Q: What chemical problem does this site on a bacterial methyltransferase pose?

A: Exposed leucine, methionine and phenylalanine side chains lie among charged and polar groups. A binder has to cover the greasy parts without stranding polar groups away from water. The structures and outcomes discussed here are all computed, with no experiment behind them.

Q: The target sequence is: MERLKKKYKNELTEFAKQKDTIRRLWNISENTAELLYLLVLMKNPKQILEIGTSNGYSTFWLSLAAEKCNSSVTSIEIDTNRFNLAKENLKKRHNIELINKKAEYAIPNFTDKFDFVFIDAGKINYIDYIKLLQNKLNDNAVIIADNVTSHSHTVEEYLSYVKSSVNYNSMTLPFEAGLEITIYNDTGDNNA

The starting design, a 63-residue minibinder, is: MLSKDSEEELEARVLEFFEEVADEIQELRKSGGSSSNDAADRLAEKAFEKVARMHEELQRESQ

A model of the two together, with the target as the first chain:
Amino acid sequence: MERLKKKYKNELTEFAKQKDTIRRLWNISENTAELLYLLVLMKNPKQILEIGTSNGYSTFWLSLAAEKCNSSVTSIEIDTNRFNLAKENLKKRHNIELINKKAEYAIPNFTDKFDFVFIDAGKINYIDYIKLLQNKLNDNAVIIADNVTSHSHTVEEYLSYVKSSVNYNSMTLPFEAGLEITIYNDTGDNNA
Amino acid sequence: MLSKDSEEELEARVLEFFEEVADEIQELRKSGGSSSNDAADRLAEKAFEKVARMHEELQRESQ
């Protein structure tokens, strides 16, 4: 971890400066970013989806892990100003596709399925996002939702859904603002 | 409930645990056999379960 942070010190310093000088980026903490990096390495996914790019901070960390897994990151941001900022911040990365659309429009149009999903955008919409993803998830896909303890009332329907569905195995990690870690299993698959 | 200091300790333990697990998984995947990749996948799944219980363990230790 420390060698990685040394290698990308310039990029990480710029993200820290933006966090201090630009309002309403809502970046995750460094601890959450490091955890996401490790979770991606553990999963070894081929296709990563992020809902909520902001200025690209978490997207950058996901792309570093994705590079080690020979995979790529697709990231959706509705706000054009944040999208343009992320595009500039991530210009040296070659494994990222940035999409400036409302997630409800982008998700149904994906032709590929995802192995790893990070949800960190409008908390009230988490339930809509997971429902739109039902035919966009590979078997054994991992879904990470942030802020589920700090915003538990707002994401209550999402939590109830992933904890009660036969296709999902879900657990709440009391880490930072709370992370919900969910594994998707296609119940129609042959279990050889 | 955890205090602020206990939450910071839990977060540090979680990161340290996942870093160790990720290192082990990478070693298993370097071996290249399907058996080693299956072992890596099982280790990842068990690691998620272990971390979900770390909050309870830290609370028990603080009693």

How do they meet?

A: The binder's first helix lies along the target's helix from Asn31 to Met42 and reaches the loop around Phe175. Its second helix touches that loop and the strand residues Met171, Leu173 and Ile181. Each trial alters the parent, meaning the best design so far.

Q: The first trial is L15V. Binder Leu15, in the first helix, packs against target Asn31, Glu34, Leu35 and Phe175. Which way does the affinity move?

A: Downward, by prediction, and the substitution is dropped. The variant has no reliable placement on the target. Valine is also greasy but shorter, and probably cannot span the gap between the target's helix and loop.

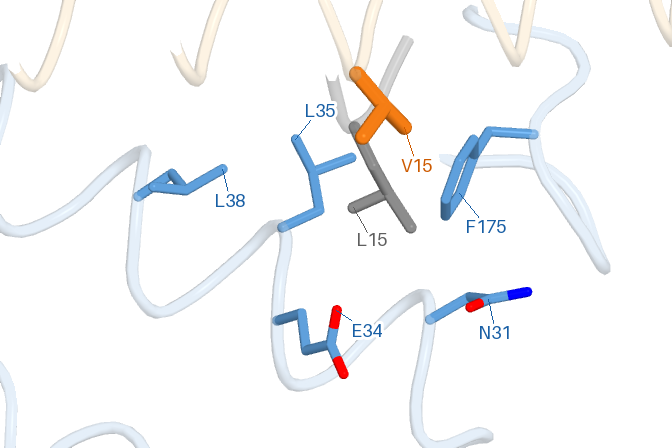
L15V beside target Asn31, Glu34, Leu35, Leu38 and Phe175, with the old side chain gray, the new one orange and target residues blue. The close-ups each come from a single predicted structure, whose polar contacts are dashed; the description keeps to bonds found in a majority of the models.

Q: M1G changes the binder's first residue, in a loop with no lasting target contact. Does this variant bind less well than the parent?

A: No, it is predicted to bind better and becomes the parent. Gly1 makes no lasting contact either. Binder Glu19 gains packing against the target's own Met1, while binder Phe18 loses target Leu39. These shifts do not explain the gain.

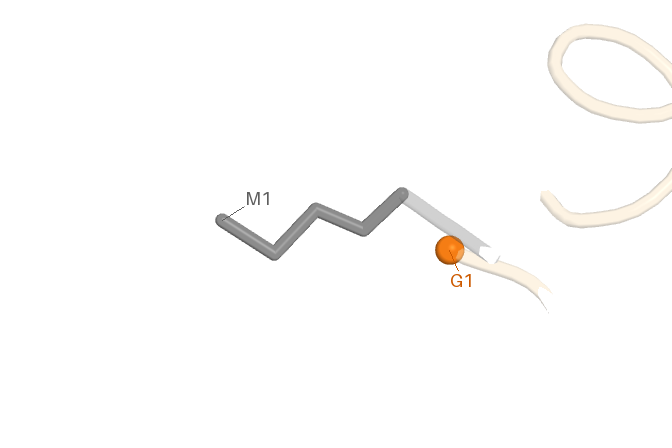
M1G, with no target residue near enough to be drawn.

Q: Binder Ala47, in the second helix, only grazes target Met42. Would A47G outcompete the parent?

A: No, it would be expected to lose. Gly47 also grazes Met42. Binder Val14 and Phe18 gain leucine contacts, but Glu19 loses its packing on target Met1, and Arg29 its hydrogen bond to the target's Met42 backbone. Glycine may loosen the helix.

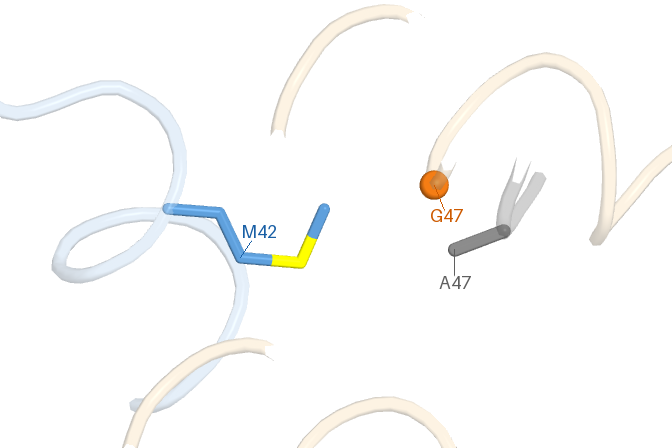
A47G beside target Met42.

Q: A22I and A52G come together. Binder Ala22, in the first helix, brushes target Leu38, Leu41 and Met42; Ala52, in the second, brushes Met171. What does the pair do to binding?

A: It greatly impairs predicted binding, leaving no trustworthy arrangement of the complex. Isoleucine may crowd a tight space, or glycine may weaken its helix; the trial cannot separate them.

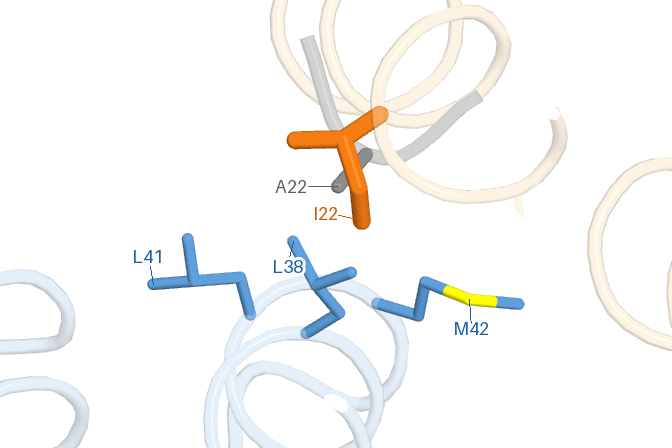
A22I beside target Leu38, Leu41 and Met42.

Q: Binder Arg29, in the first helix, hydrogen-bonds to the target's Met42 backbone and rests against Asn44. Does R29Y make a weaker binder?

A: No, modelled binding is about the same, so the parent stays. Tyrosine keeps the Asn44 contact and loses the hydrogen bond. Binder Ala22 now packs on target Leu41, and Gln26 hydrogen-bonds to the Leu41 backbone and Asn44, which may offset the loss.

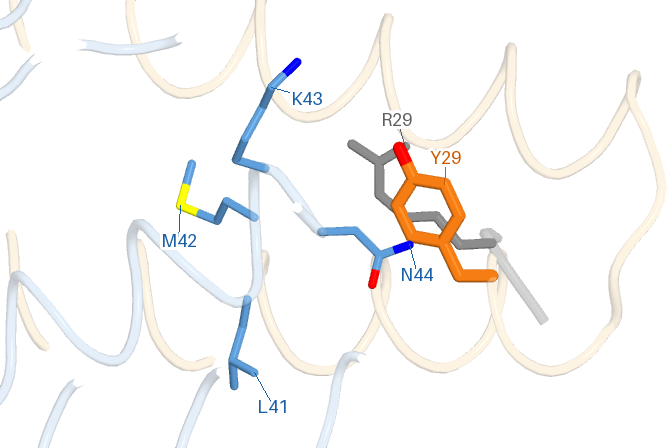
R29Y beside target Leu41, Met42, Lys43 and Asn44.

Q: Next come E19R and H55R. Binder Glu19, in the first helix, hydrogen-bonds to the target's Met1 backbone and packs on Met1 and Leu38. His55, in the second, lies against target Pro174. Does the pair reduce affinity?

A: Yes, it reduces the computed affinity. Arg19 keeps Leu38 and forms a salt bridge with target Glu34, but gives up Met1; Arg55 keeps Pro174. An exposed salt bridge competes with water and may be worth little, though neither substitution can be blamed alone.

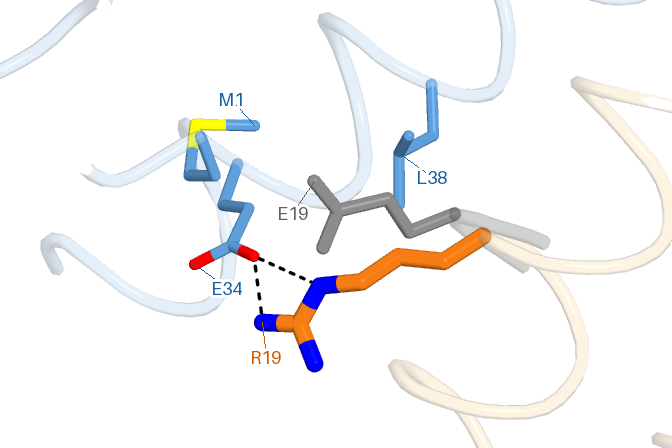
E19R beside target Met1, Glu34 and Leu38.

Q: L15Q replaces the binder leucine lying against target Asn31, Glu34, Leu35 and Phe175. In which direction does affinity go?

A: Sharply downward in the prediction, with no dependable bound structure. Glutamine has the reach, but its amide is probably costly to bury beside Leu35 and Phe175. Together with valine, this suggests a need for both length and hydrophobicity.

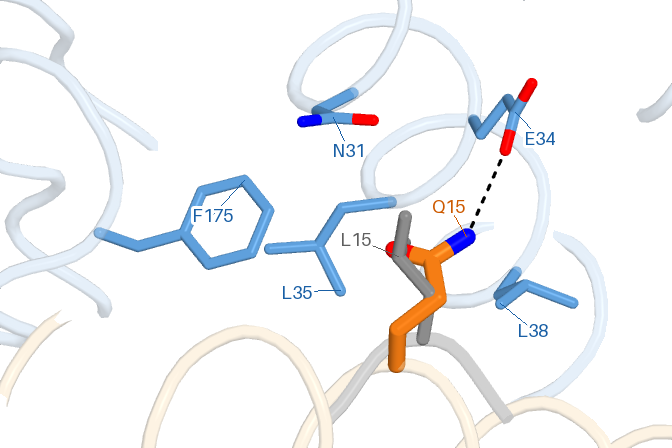
L15Q beside target Asn31, Glu34, Leu35, Leu38 and Phe175.

Q: Consider L10F with F48L. Binder Leu10, in the first helix, has no persistent contact; Phe48, in the second, packs on target Leu39, Met42, Met171 and Ile181. Does this variant bind less well than the parent?

A: No, it is predicted to bind better, and both substitutions carry forward. Phe10 reaches target Pro174, while Leu48 packs only on Ile181. Binder Val21 settles against target Met42, and Gln26 hydrogen-bonds to the Leu41 backbone. Aromatic rings often stack well on proline, but neither substitution can take the credit alone.

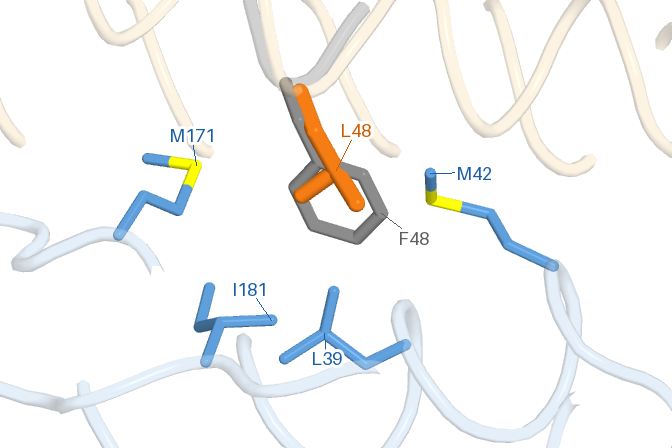
F48L beside target Leu39, Met42, Met171 and Ile181.

Q: Binder Gln26, in the first helix, now has that bond to the target's Leu41 backbone. Would Q26N beat the parent for the target?

A: No, it would plausibly lose, going by the prediction. Asn26 holds no regular contact, and binder Val21 slips off target Met42. The amide is the same, but one methylene less probably leaves it out of reach.

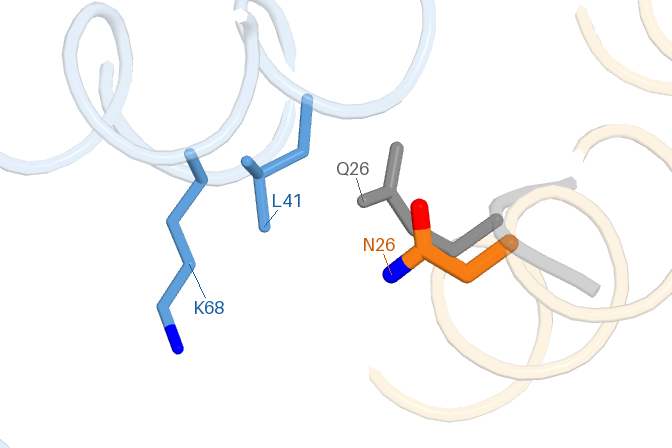
Q26N beside target Leu41 and Lys68.

Q: Binder Val14, in the first helix, sits against target Phe175. Explain what V14K does to binding.

A: It severely impairs modelled binding. Lysine keeps Phe175 and adds a hydrogen bond to the target's Pro174 backbone. However, binder Glu11 loses packing on target Glu176, Val21 leaves Met42, and Gln26 loses its hydrogen bond. Burying a charge in greasy surroundings probably costs more than the new bond repays.

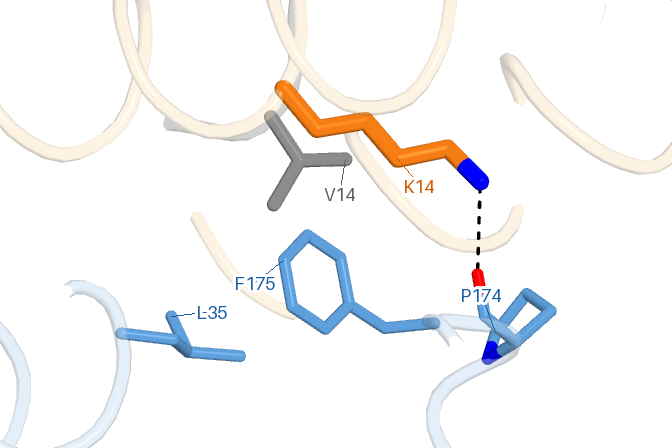
V14K beside target Leu35, Pro174 and Phe175.

Q: Binder Ile25, in the first helix, packs on target Met42. Does I25F weaken the binder?

A: Yes, it is predicted to be weaker. Phe25 keeps Met42, and binder Phe10 gains target Leu173, but Val21 loses Met42. Binder Arg29 bonds to the target's Lys43 backbone, bringing positive charges close together. The larger ring may push its neighbours into a poorer fit.

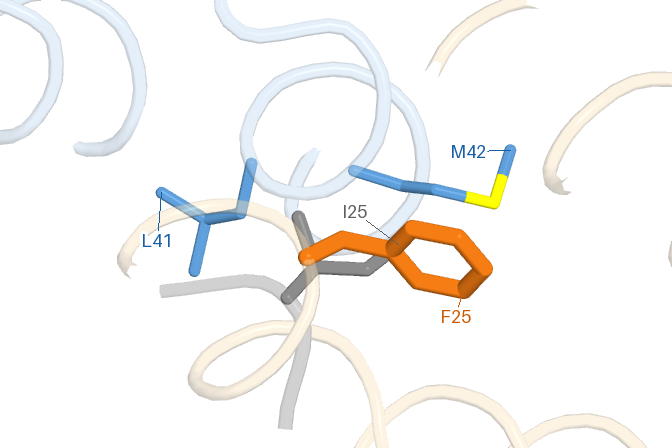
I25F beside target Leu41 and Met42.

Q: R29Y is now made on the parent carrying L10F and F48L. Binder Arg29 has its bond to the target's Met42 backbone and its contact with Asn44. Does the substitution reduce affinity?

A: No, it raises the predicted affinity and joins the parent. Tyr29 packs on Asn44, while binder Gln26 adds packing on target Leu41 and a hydrogen bond to Asn44. Binder Leu48 and Val51 lose packing on target Ile181 and Leu173. Tyrosine may help Gln26 settle, but similar contacts brought no gain earlier, so the benefit seems to depend on the rest of the binder.

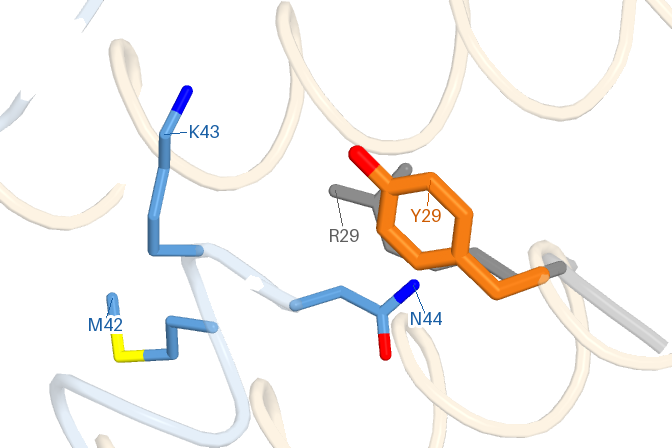
R29Y beside target Met42, Lys43 and Asn44.

Q: Binder Glu19 touches target Met1 and Leu38 and bonds to the Met1 backbone. Which way does E19H move affinity?

A: Nowhere much in the prediction, and glutamate stays. His19 keeps only Leu38, suggesting that the contacts with the target's chain end contribute little.

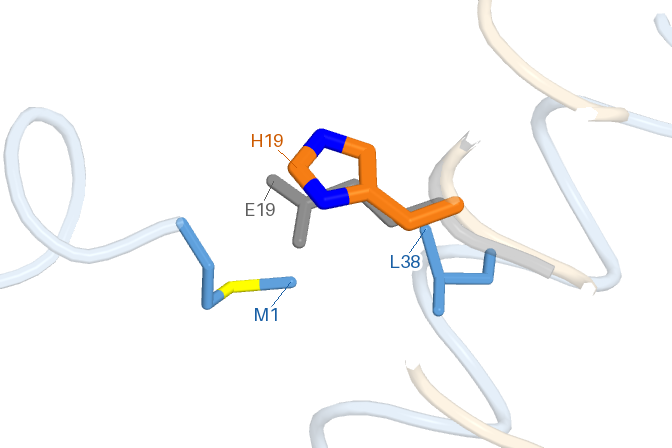
E19H beside target Met1 and Leu38.

Q: Binder Glu11, in the first helix, packs on target Phe175 and Glu176 and bonds to the Glu176 backbone, close to that residue's negative charge. Does E11M bind less well than the parent?

A: No, it is expected to bind about as well, and is not adopted. Met11 keeps the packing, and binder Leu48 and Val51 regain their strand contacts. Removing the repulsion may roughly cancel losing the hydrogen bond.

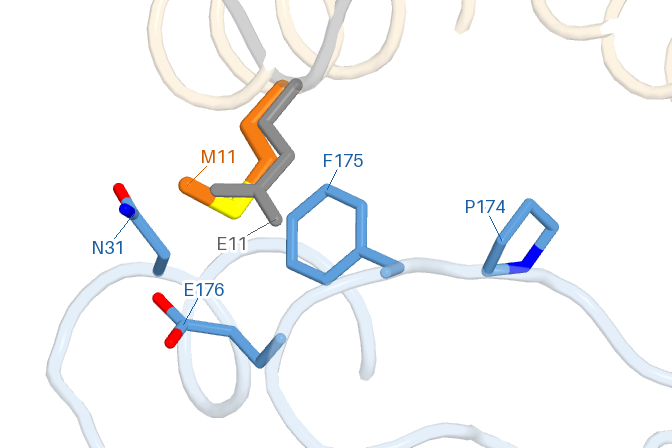
E11M beside target Asn31, Pro174, Phe175 and Glu176.

Q: Binder Ala52 makes only glancing contact with target Met171. Would A52E outcompete the parent?

A: Plausibly not; the predictions look evenly matched, so alanine stays. Glu52 packs on Met171, and binder Leu48 regains target Ile181. The position probably has enough room for the charge to remain in water.

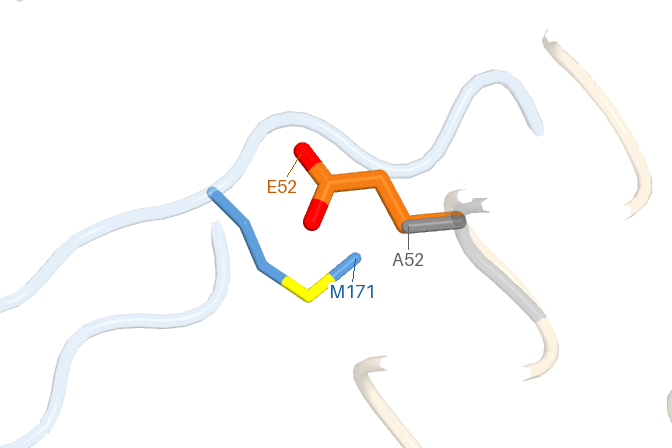
A52E beside target Met171.

Q: What does L15A do to binding, given binder Leu15's contacts with target Asn31, Glu34, Leu35 and Phe175?

A: It impairs predicted binding heavily. Ala15 loses all that packing and merely skims target Leu38, although binder Leu48 recovers Ile181. A methyl group probably leaves a hollow, consistent with the need for a long apolar side chain.

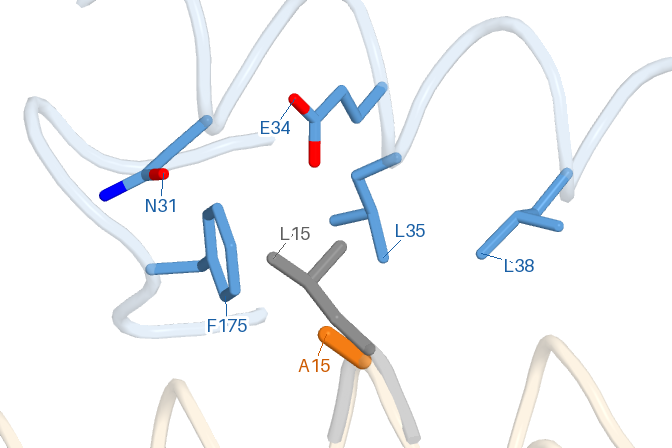
L15A beside target Asn31, Glu34, Leu35, Leu38 and Phe175.

Q: Binder Leu48 only lightly touches target Leu39, Met171 and Ile181 in this parent. Does L48Y make a weaker binder?

A: No, computed binding is essentially unchanged, and leucine stays. Tyr48 packs on those residues plus target Met42 and Ile183. Binder Asp41 gains a salt bridge with target Lys43, while binder Ala44 and Glu45 pack on Met42 and Ile183. The contacts do not explain why so much added coverage brings no gain.

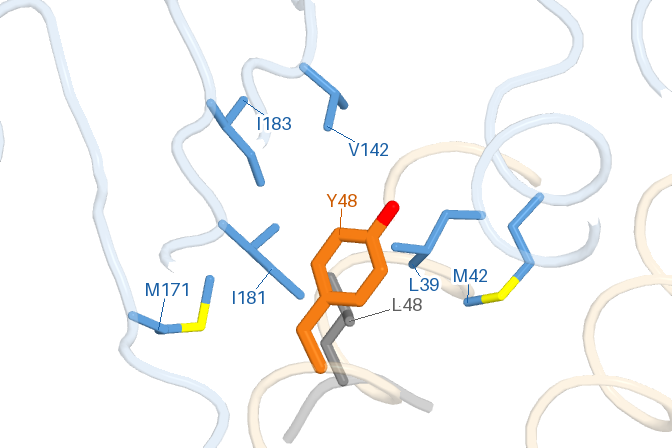
L48Y beside target Leu39, Met42, Val142, Met171, Ile181 and Ile183.

Q: Which design is best overall?

A: The one carrying M1G, L10F, R29Y and F48L, with a confidently modelled interface and far better predicted binding than the start: GLSKDSEEEFEARVLEFFEEVADEIQELYKSGGSSSNDAADRLAEKALEKVARMHEELQRESQ

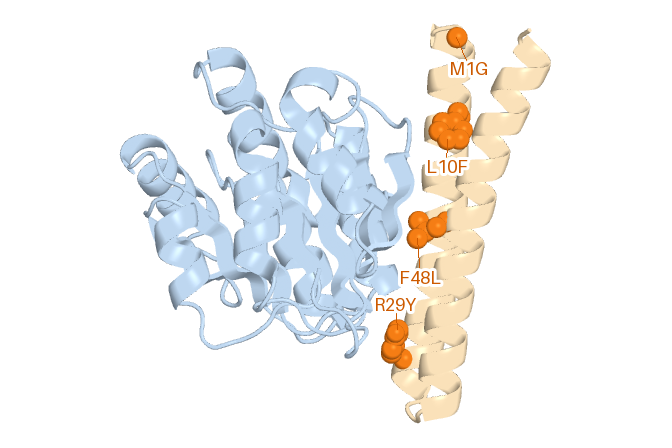
The final complex, with the target pale blue, the binder pale orange and side chains that differ from the start as orange spheres.

Q: What does this target want from a binder?

A: The predictions favor an apolar stripe along the binder's first helix. Leucine at 15 bridges target Leu35 and Phe175, and uncharged Val14 adds cover on Phe175. Phe18, never varied, lies over Leu35, Leu38, Leu39 and Met42, while Val21 and Ile25 also meet Met42.

At one end, the favored design sets binder Phe10 and His55 against target Pro174, though Phe10 is only tested alongside Leu48. At the other, it uses the reach of Gln26 for hydrogen bonds to the target's Leu41 backbone and Asn44, with Tyr29 beside it. Binder positions 11, 19, 48 and 52 each tolerate a quite different side chain.

The predictions disfavor shorter or polar residues at 15, lysine at 14, phenylalanine at 25, a shorter amide at 26 and glycine at 47, as well as the pairs A22I with A52G and E19R with H55R. They favor a well-fitted greasy core, and added contacts alone do not guarantee a gain.